Scientist: A lysine lies among the methionine, phenylalanine and isoleucine side chains on the strands of this target, a CYTH domain-containing protein from Eubacteriales.

The target sequence is: MNNILKDLPLEIERKYLISYPDIGMLKQCPRYSSTKITQTYLTNDNATHGMRIRKRGSGNTYTYYKTFKQDITPLKRIEIEDIITADEYNALLKKADPSLQTISKVRHCFMYKEQMFELDIYTFWKDRAILEIELESENDNVYLPPFLNVIKEVTNDLRYRNRALAKNVLSEEI

The starting minibinder, 73 residues long, is: MKDDEDDERAYRKKEKQLKEEKEELKKMLEEAKEKRPKSGDNSEEDYELIIYLQAMIGYLDFELYLLEEAMKQ

Folding the sequences together gives this model.
Amino acid sequence: MNNILKDLPLEIERKYLISYPDIGMLKQCPRYSSTKITQTYLTNDNATHGMRIRKRGSGNTYTYYKTFKQDITPLKRIEIEDIITADEYNALLKKADPSLQTISKVRHCFMYKEQMFELDIYTFWKDRAILEIELESENDNVYLPPFLNVIKEVTNDLRYRNRALAKNVLSEEI
Amino acid sequence: MKDDEDDERAYRKKEKQLKEEKEELKKMLEEAKEKRPKSGDNSEEDYELIIYLQAMIGYLDFELYLLEEAMKQ
């Protein structure tokens, strides 16, 4: 308990809208990896407010999670995540919020200038993707890879949060 | 597992543990709200602590819900 109060599980993140990337270029970066992510939001009531479940993996190997997120600011949030069993995951799917679609994406992780980036390609977009980077401080510099066509920073644009996209996929001209 | 005395005892023990943790967090949350300073030094840290305690309470409510569902039928 006391250690939890001293070291809050904070996530500080910047987010960018980009054009669909050249995946071959990503694979040439140091520490490249990719993972399929399926994310389902649970009903928003007293027991499940802020809860989602995730399935991560590739091929026939998957790990299942339950994840709680609570925003502090557009950049900063509290995140609590635990591994769950496949049976628990399947039972929790029955609590899926019917007003929100399940998000399916491939997350490409790679290093550029000592920074680890996460580039998410969603099944509902063919021409754009989201680039994310977790920071240690709100004031850290971000060195955007020049081989990516970064359209705009969307950190403060609530429409680009995954939960918002689960309700309304944006199709604005880019 | 309603028919197994050991399962019912484990359920009650876990339920009691979770409820006690939740009450402790609620007490900490109220103390944090009362001690929240004006805008100035440490006000952002106090706000972050309040949000964290609210998140943990919500997470424990979810754990209690799962425990109840597991014991039905």

How does it meet that lysine?

Colleague: Its second helix lies across the site, pairing binder Glu63 with the lysine, target Lys66. However believable, all these structures and binding effects are computed, not measured.

Scientist: Binder Tyr59, on that helix, touches target Met51, Lys66, Phe68 and Ile80 and hydrogen-bonds to Asp82. What does Tyr59→Met do?

Colleague: It is predicted to improve binding and joins the parent sequence, our best design so far. Methionine gives up the hydrogen bond and Phe68 but rests against Met51, Lys66, Ile80 and Asp82. Binder Asp61 also gains a hydrogen bond to target His49. A flexible chain may settle here more easily than a ring.

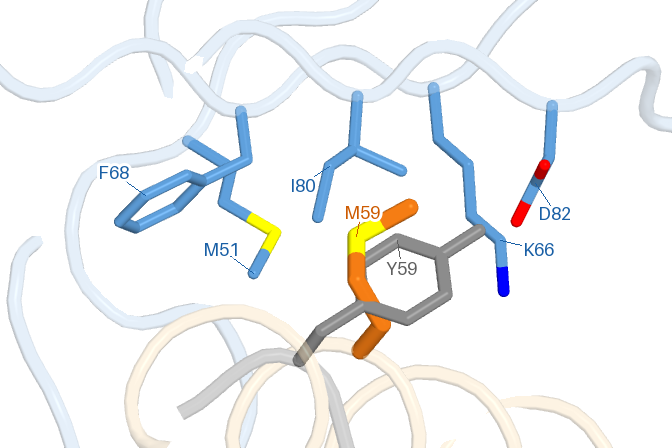
Tyr59→Met is shown with target Met51, Lys66, Phe68, Ile80 and Asp82, the old side chain gray, the new orange and the target's blue. These views use one predicted model apiece and draw its polar contacts as dashes; the text goes by what most predictions agree on, which may be fewer bonds.

Scientist: Earlier in the helix, binder Ile51 contacts target Gln70 and Ile78. What about Ile51→Val?

Colleague: Predicted affinity is higher, so valine stays. It keeps both contacts and adds target Ile72, as does binder Glu44, though binder Tyr52 loses Ile78. The smaller side chain perhaps lets the helix sit closer to Ile72.

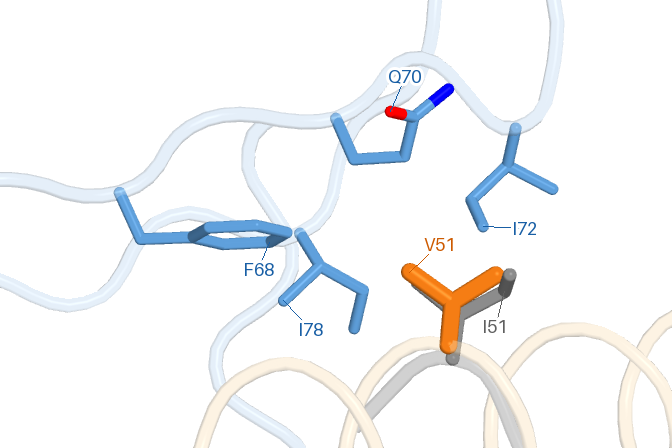
Ile51→Val appears beside target Phe68, Gln70, Ile72 and Ile78.

Scientist: Binder Glu48 lies against target Leu10 and Ile72 and forms a salt bridge with Lys76. How does Glu48→His fare?

Colleague: That mutant ranks far lower and is dropped. It has no reliably predicted bound arrangement, so I can only suggest that the imidazole ring fits this spot poorly.

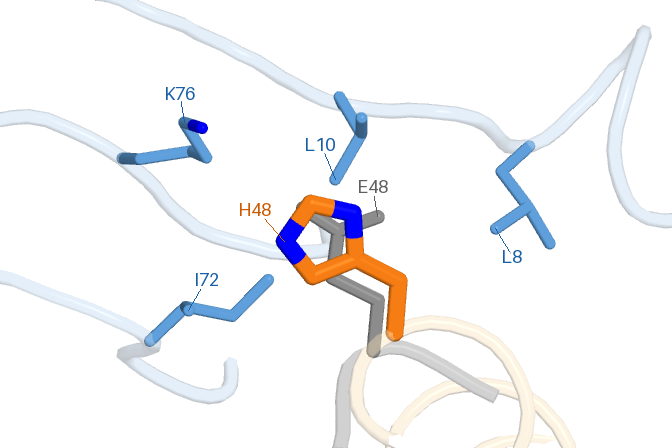
Glu48→His is drawn with target Leu8, Leu10, Ile72 and Lys76.

Scientist: Toward the helix's end, binder Phe62 touches target Leu42, Thr48, Met51, Lys66 and Leu92, with a backbone hydrogen bond to Ala47. Binder Leu66 meets target Glu88 and Leu92. What happens with Phe62→Ile/Leu66→Arg?

Colleague: The pair is computed to be strongly unfavorable, leaving the parent sequence unchanged. The binder cannot be placed with confidence. Isoleucine's branching near the backbone or arginine's charge beside Leu92 could be responsible, but their effects can't be separated.

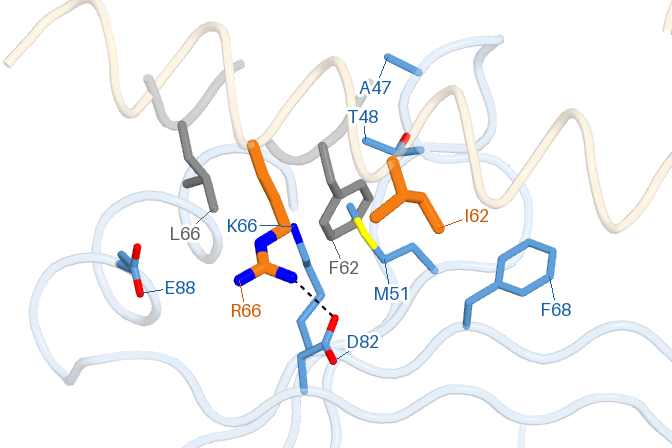
Phe62→Ile/Leu66→Arg appears with target residues including Ala47, Thr48, Met51, Lys66 and Glu88.

Scientist: Binder Glu44 and Glu48 both touch target Ile72 and pair with Lys76, and Glu44 sits near the like-charged target Glu138. And Glu44→Ser/Glu48→Asp?

Colleague: Predicted affinity is about the same, and neither swap is kept. Aspartate preserves the contacts at 48, while serine has no lasting partner. Losing a salt bridge may offset the relief from repulsion.

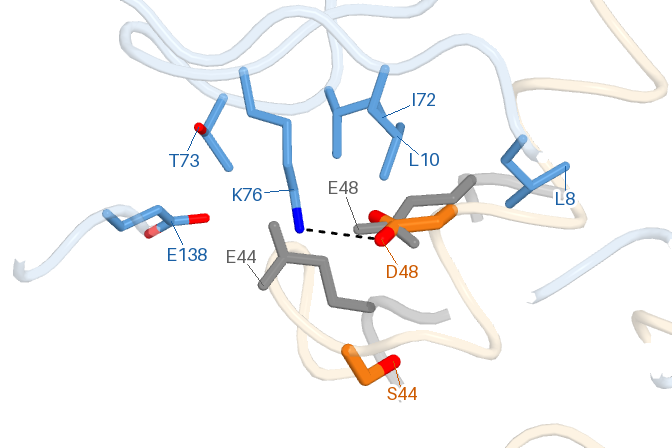
Glu44→Ser/Glu48→Asp is shown near target Leu10, Ile72, Lys76 and Glu138.

Scientist: On the binder's first helix, Met28 reaches target Met1 and Leu5. What does Met28→Leu do?

Colleague: It is computed to be roughly neutral, so methionine remains. Leucine touches only Met1, suggesting that the Leu5 contact matters little.

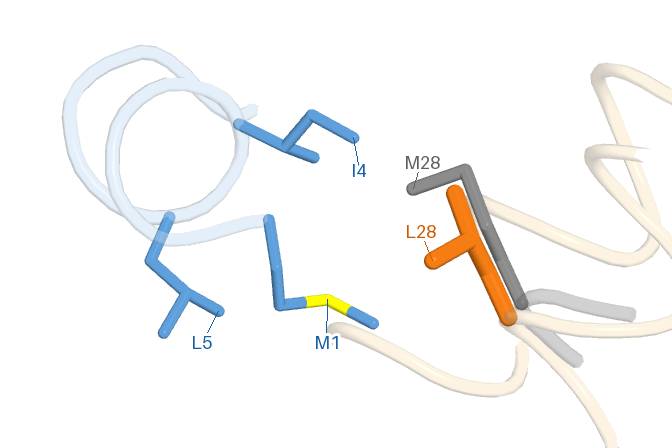
Met28→Leu is drawn beside target Met1, Ile4 and Leu5.

Scientist: Back on the second helix, Tyr47 leans on target Ile72. What about Tyr47→Leu?

Colleague: The mutant ranks about level and is set aside. Leucine also covers Ile72, a contact that apparently needs no ring.

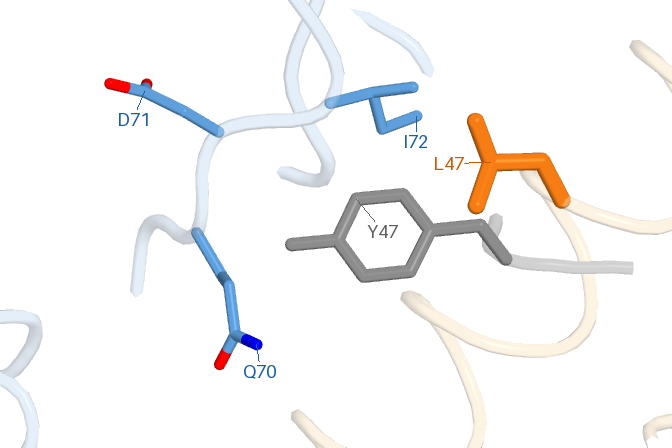
Tyr47→Leu appears with target Gln70, Asp71 and Ile72.

Scientist: Binder Phe62 still sits among target Leu42, Thr48, Met51, Lys66 and Leu92. How does Phe62→Leu fare?

Colleague: Predicted affinity is much higher, and the swap enters the parent sequence. Leucine loses Thr48 and the backbone bond to Ala47, keeps the rest and adds target Lys95. Elsewhere, binder Tyr65 hydrogen-bonds to the backbone of target Ala91, and binder Tyr47 to target Gln70. Leucine, compact and comfortable in a helix, probably fits this hydrophobic patch while letting its neighbors settle.

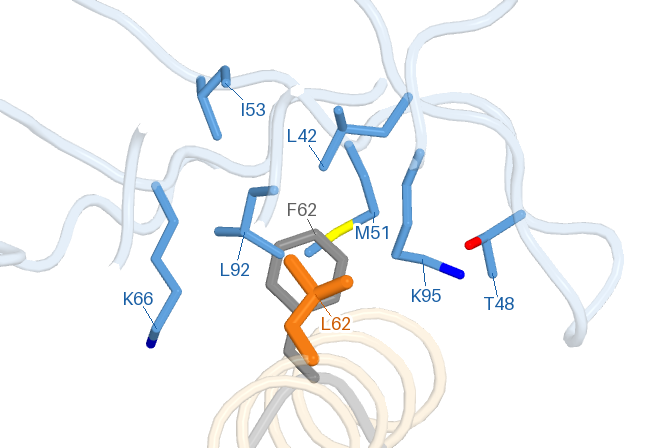
Phe62→Leu is shown among target Leu42, Met51, Lys66, Leu92 and Lys95.

Scientist: With binder Tyr47 now bonded to target Gln70 as well as touching Ile72, what does Tyr47→Leu do?

Colleague: Predicted binding hardly changes, and tyrosine stays. Leucine retains Ile72 without the hydrogen bond, so that bond seems to contribute little.

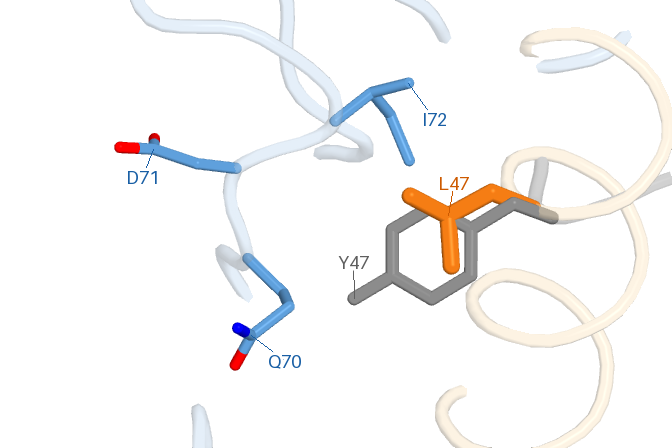
Tyr47→Leu is drawn next to target Gln70, Asp71 and Ile72.

Scientist: Binder Glu44 still pairs with target Lys76 near Glu138, while mid-helix Met56 only grazes target Ile80. What about Glu44→Gln/Met56→Phe?

Colleague: The predicted effect is negative, so both are discarded. Glutamine keeps its contact with target Ile72 but loses the salt bridge, and phenylalanine still only skims Ile80. Unproductive bulk may be the cost, since the mutant with Ser44 tolerates losing that bridge, but neither swap is isolated.

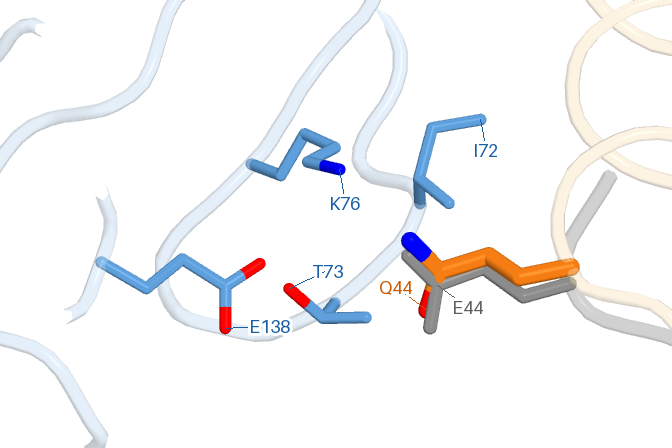
Glu44→Gln appears with target Ile72, Thr73, Lys76 and Glu138.

Scientist: Binder Glu45, early in the second helix, just brushes target Leu5. And Glu45→Asp?

Colleague: It ranks about the same and isn't adopted. Aspartate carries the same charge and makes the same marginal contact.

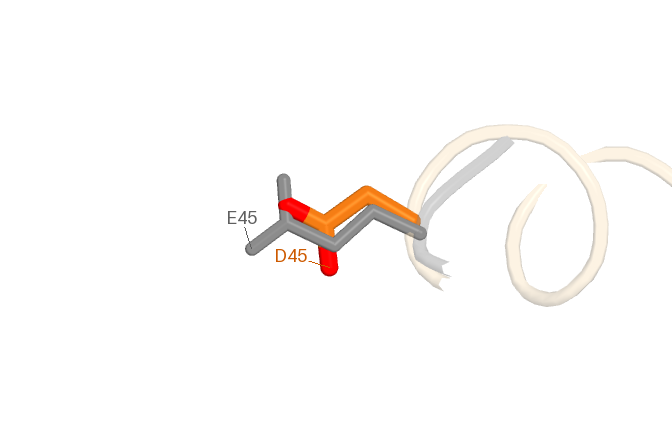
Glu45→Asp is shown with no target residue near enough to draw.

Scientist: Binder Met28 now contacts only target Met1. What does Met28→Leu do in this parent sequence?

Colleague: The predicted effect is negligible, so Met28 is retained. Leucine reaches Met1 too, and either hydrophobic side chain seems adequate.

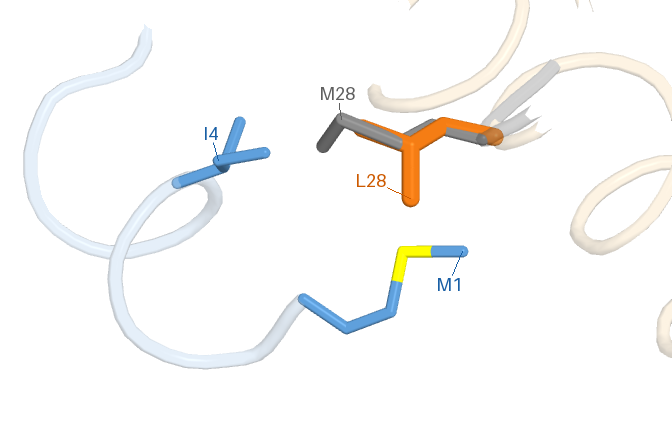
Met28→Leu is drawn with target Met1 and Ile4.

Scientist: On the second helix, Ala55 rests on target Phe68, while Glu63 touches and pairs with target Lys66, close to Asp82. How does Ala55→Gly/Glu63→Asp fare?

Colleague: The pair is computed to be favorable, and both swaps carry forward. Glycine lightly touches target Phe68 and Ile80, while aspartate keeps the salt bridge without crowding Asp82. Binder Tyr52 regains target Ile78. Less repulsion or a closer-lying helix could explain the gain, but neither swap can take sole credit.

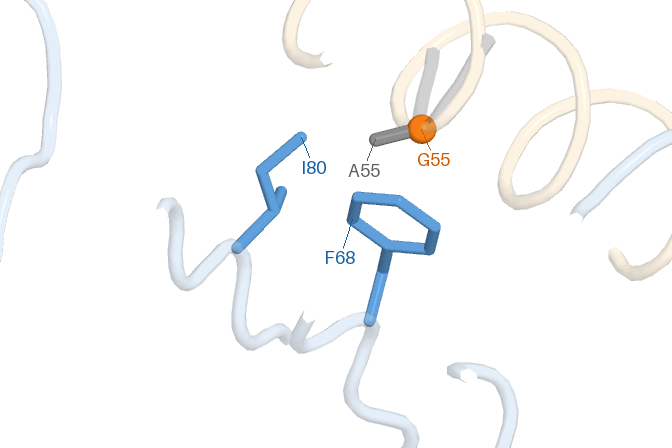
Ala55→Gly appears beside target Phe68 and Ile80.

Scientist: Binder Glu45 now has no persistent target contact. What does Glu45→Asp do here?

Colleague: Predicted affinity is essentially unchanged, and glutamate stays. Aspartate scarcely reaches target Leu5, so the position looks peripheral.

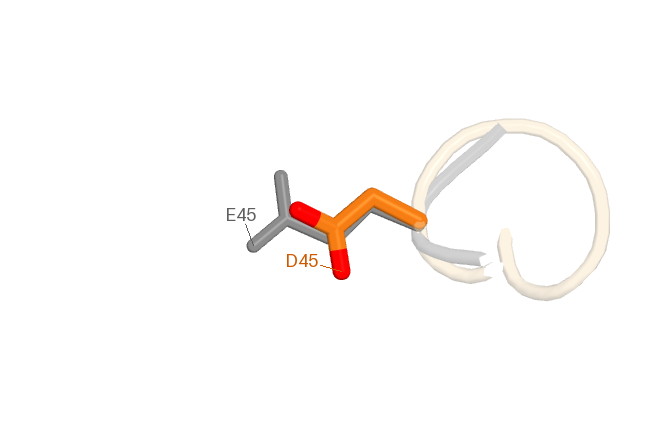
Glu45→Asp is drawn alone, with no target residue in close range.

Scientist: Binder Glu48 still touches target Leu10 and Ile72 and pairs with Lys76. What about Glu48→Ile?

Colleague: It ranks alongside the parent sequence, which stands. Isoleucine loses the salt bridge, keeps Leu10 and Ile72, and adds target Leu8. Extra hydrophobic contact may compensate, which suggests that histidine's problem goes beyond lost charge.

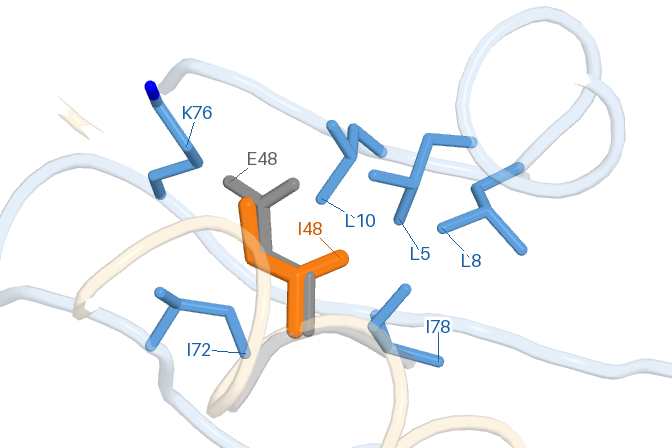
Glu48→Ile is shown among target Leu8, Leu10, Ile72 and Lys76.

Scientist: Which design is best overall?

Colleague: The one carrying Ile51→Val/Ala55→Gly/Tyr59→Met/Phe62→Leu/Glu63→Asp. Its predicted affinity is far higher than the starting design's, and its interface is modelled with confidence.

Its sequence is: MKDDEDDERAYRKKEKQLKEEKEELKKMLEEAKEKRPKSGDNSEEDYELIVYLQGMIGMLDLDLYLLEEAMKQ

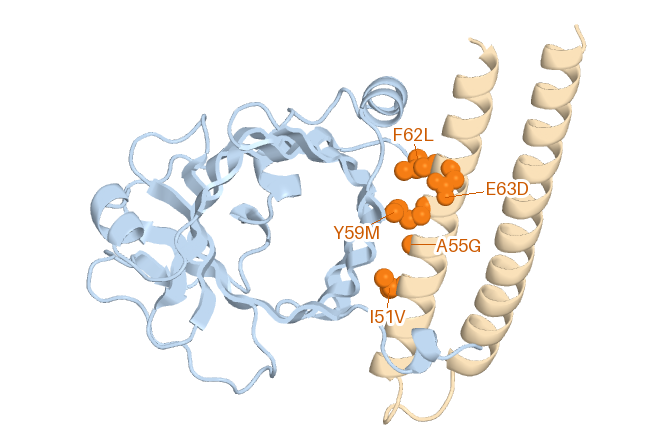
The final complex shows the target in pale blue and the binder in pale orange, with side chains that differ from the start as orange spheres.

Scientist: So what does this target want from a binder?

Colleague: The predictions favor a helical face of modestly sized hydrophobic side chains: binder Val51 against target Ile72 and Ile78, Met59 over target Met51 and Ile80, and especially Leu62 between target Leu42 and Leu92. They also favor binder Gly55 together with Asp63, a short acid that reaches target Lys66 while avoiding Asp82. Binder Tyr52, Tyr65 and Leu66 add contacts, though none is varied alone.

Binder positions 28, 45 and 47 tolerate the swaps tried, and 48 accepts an acid or isoleucine. The predictions argue against histidine at 48, Ile62 combined with Arg66, and Gln44 combined with Phe56. At 59 and 62, they prefer methionine and leucine to the original aromatic rings.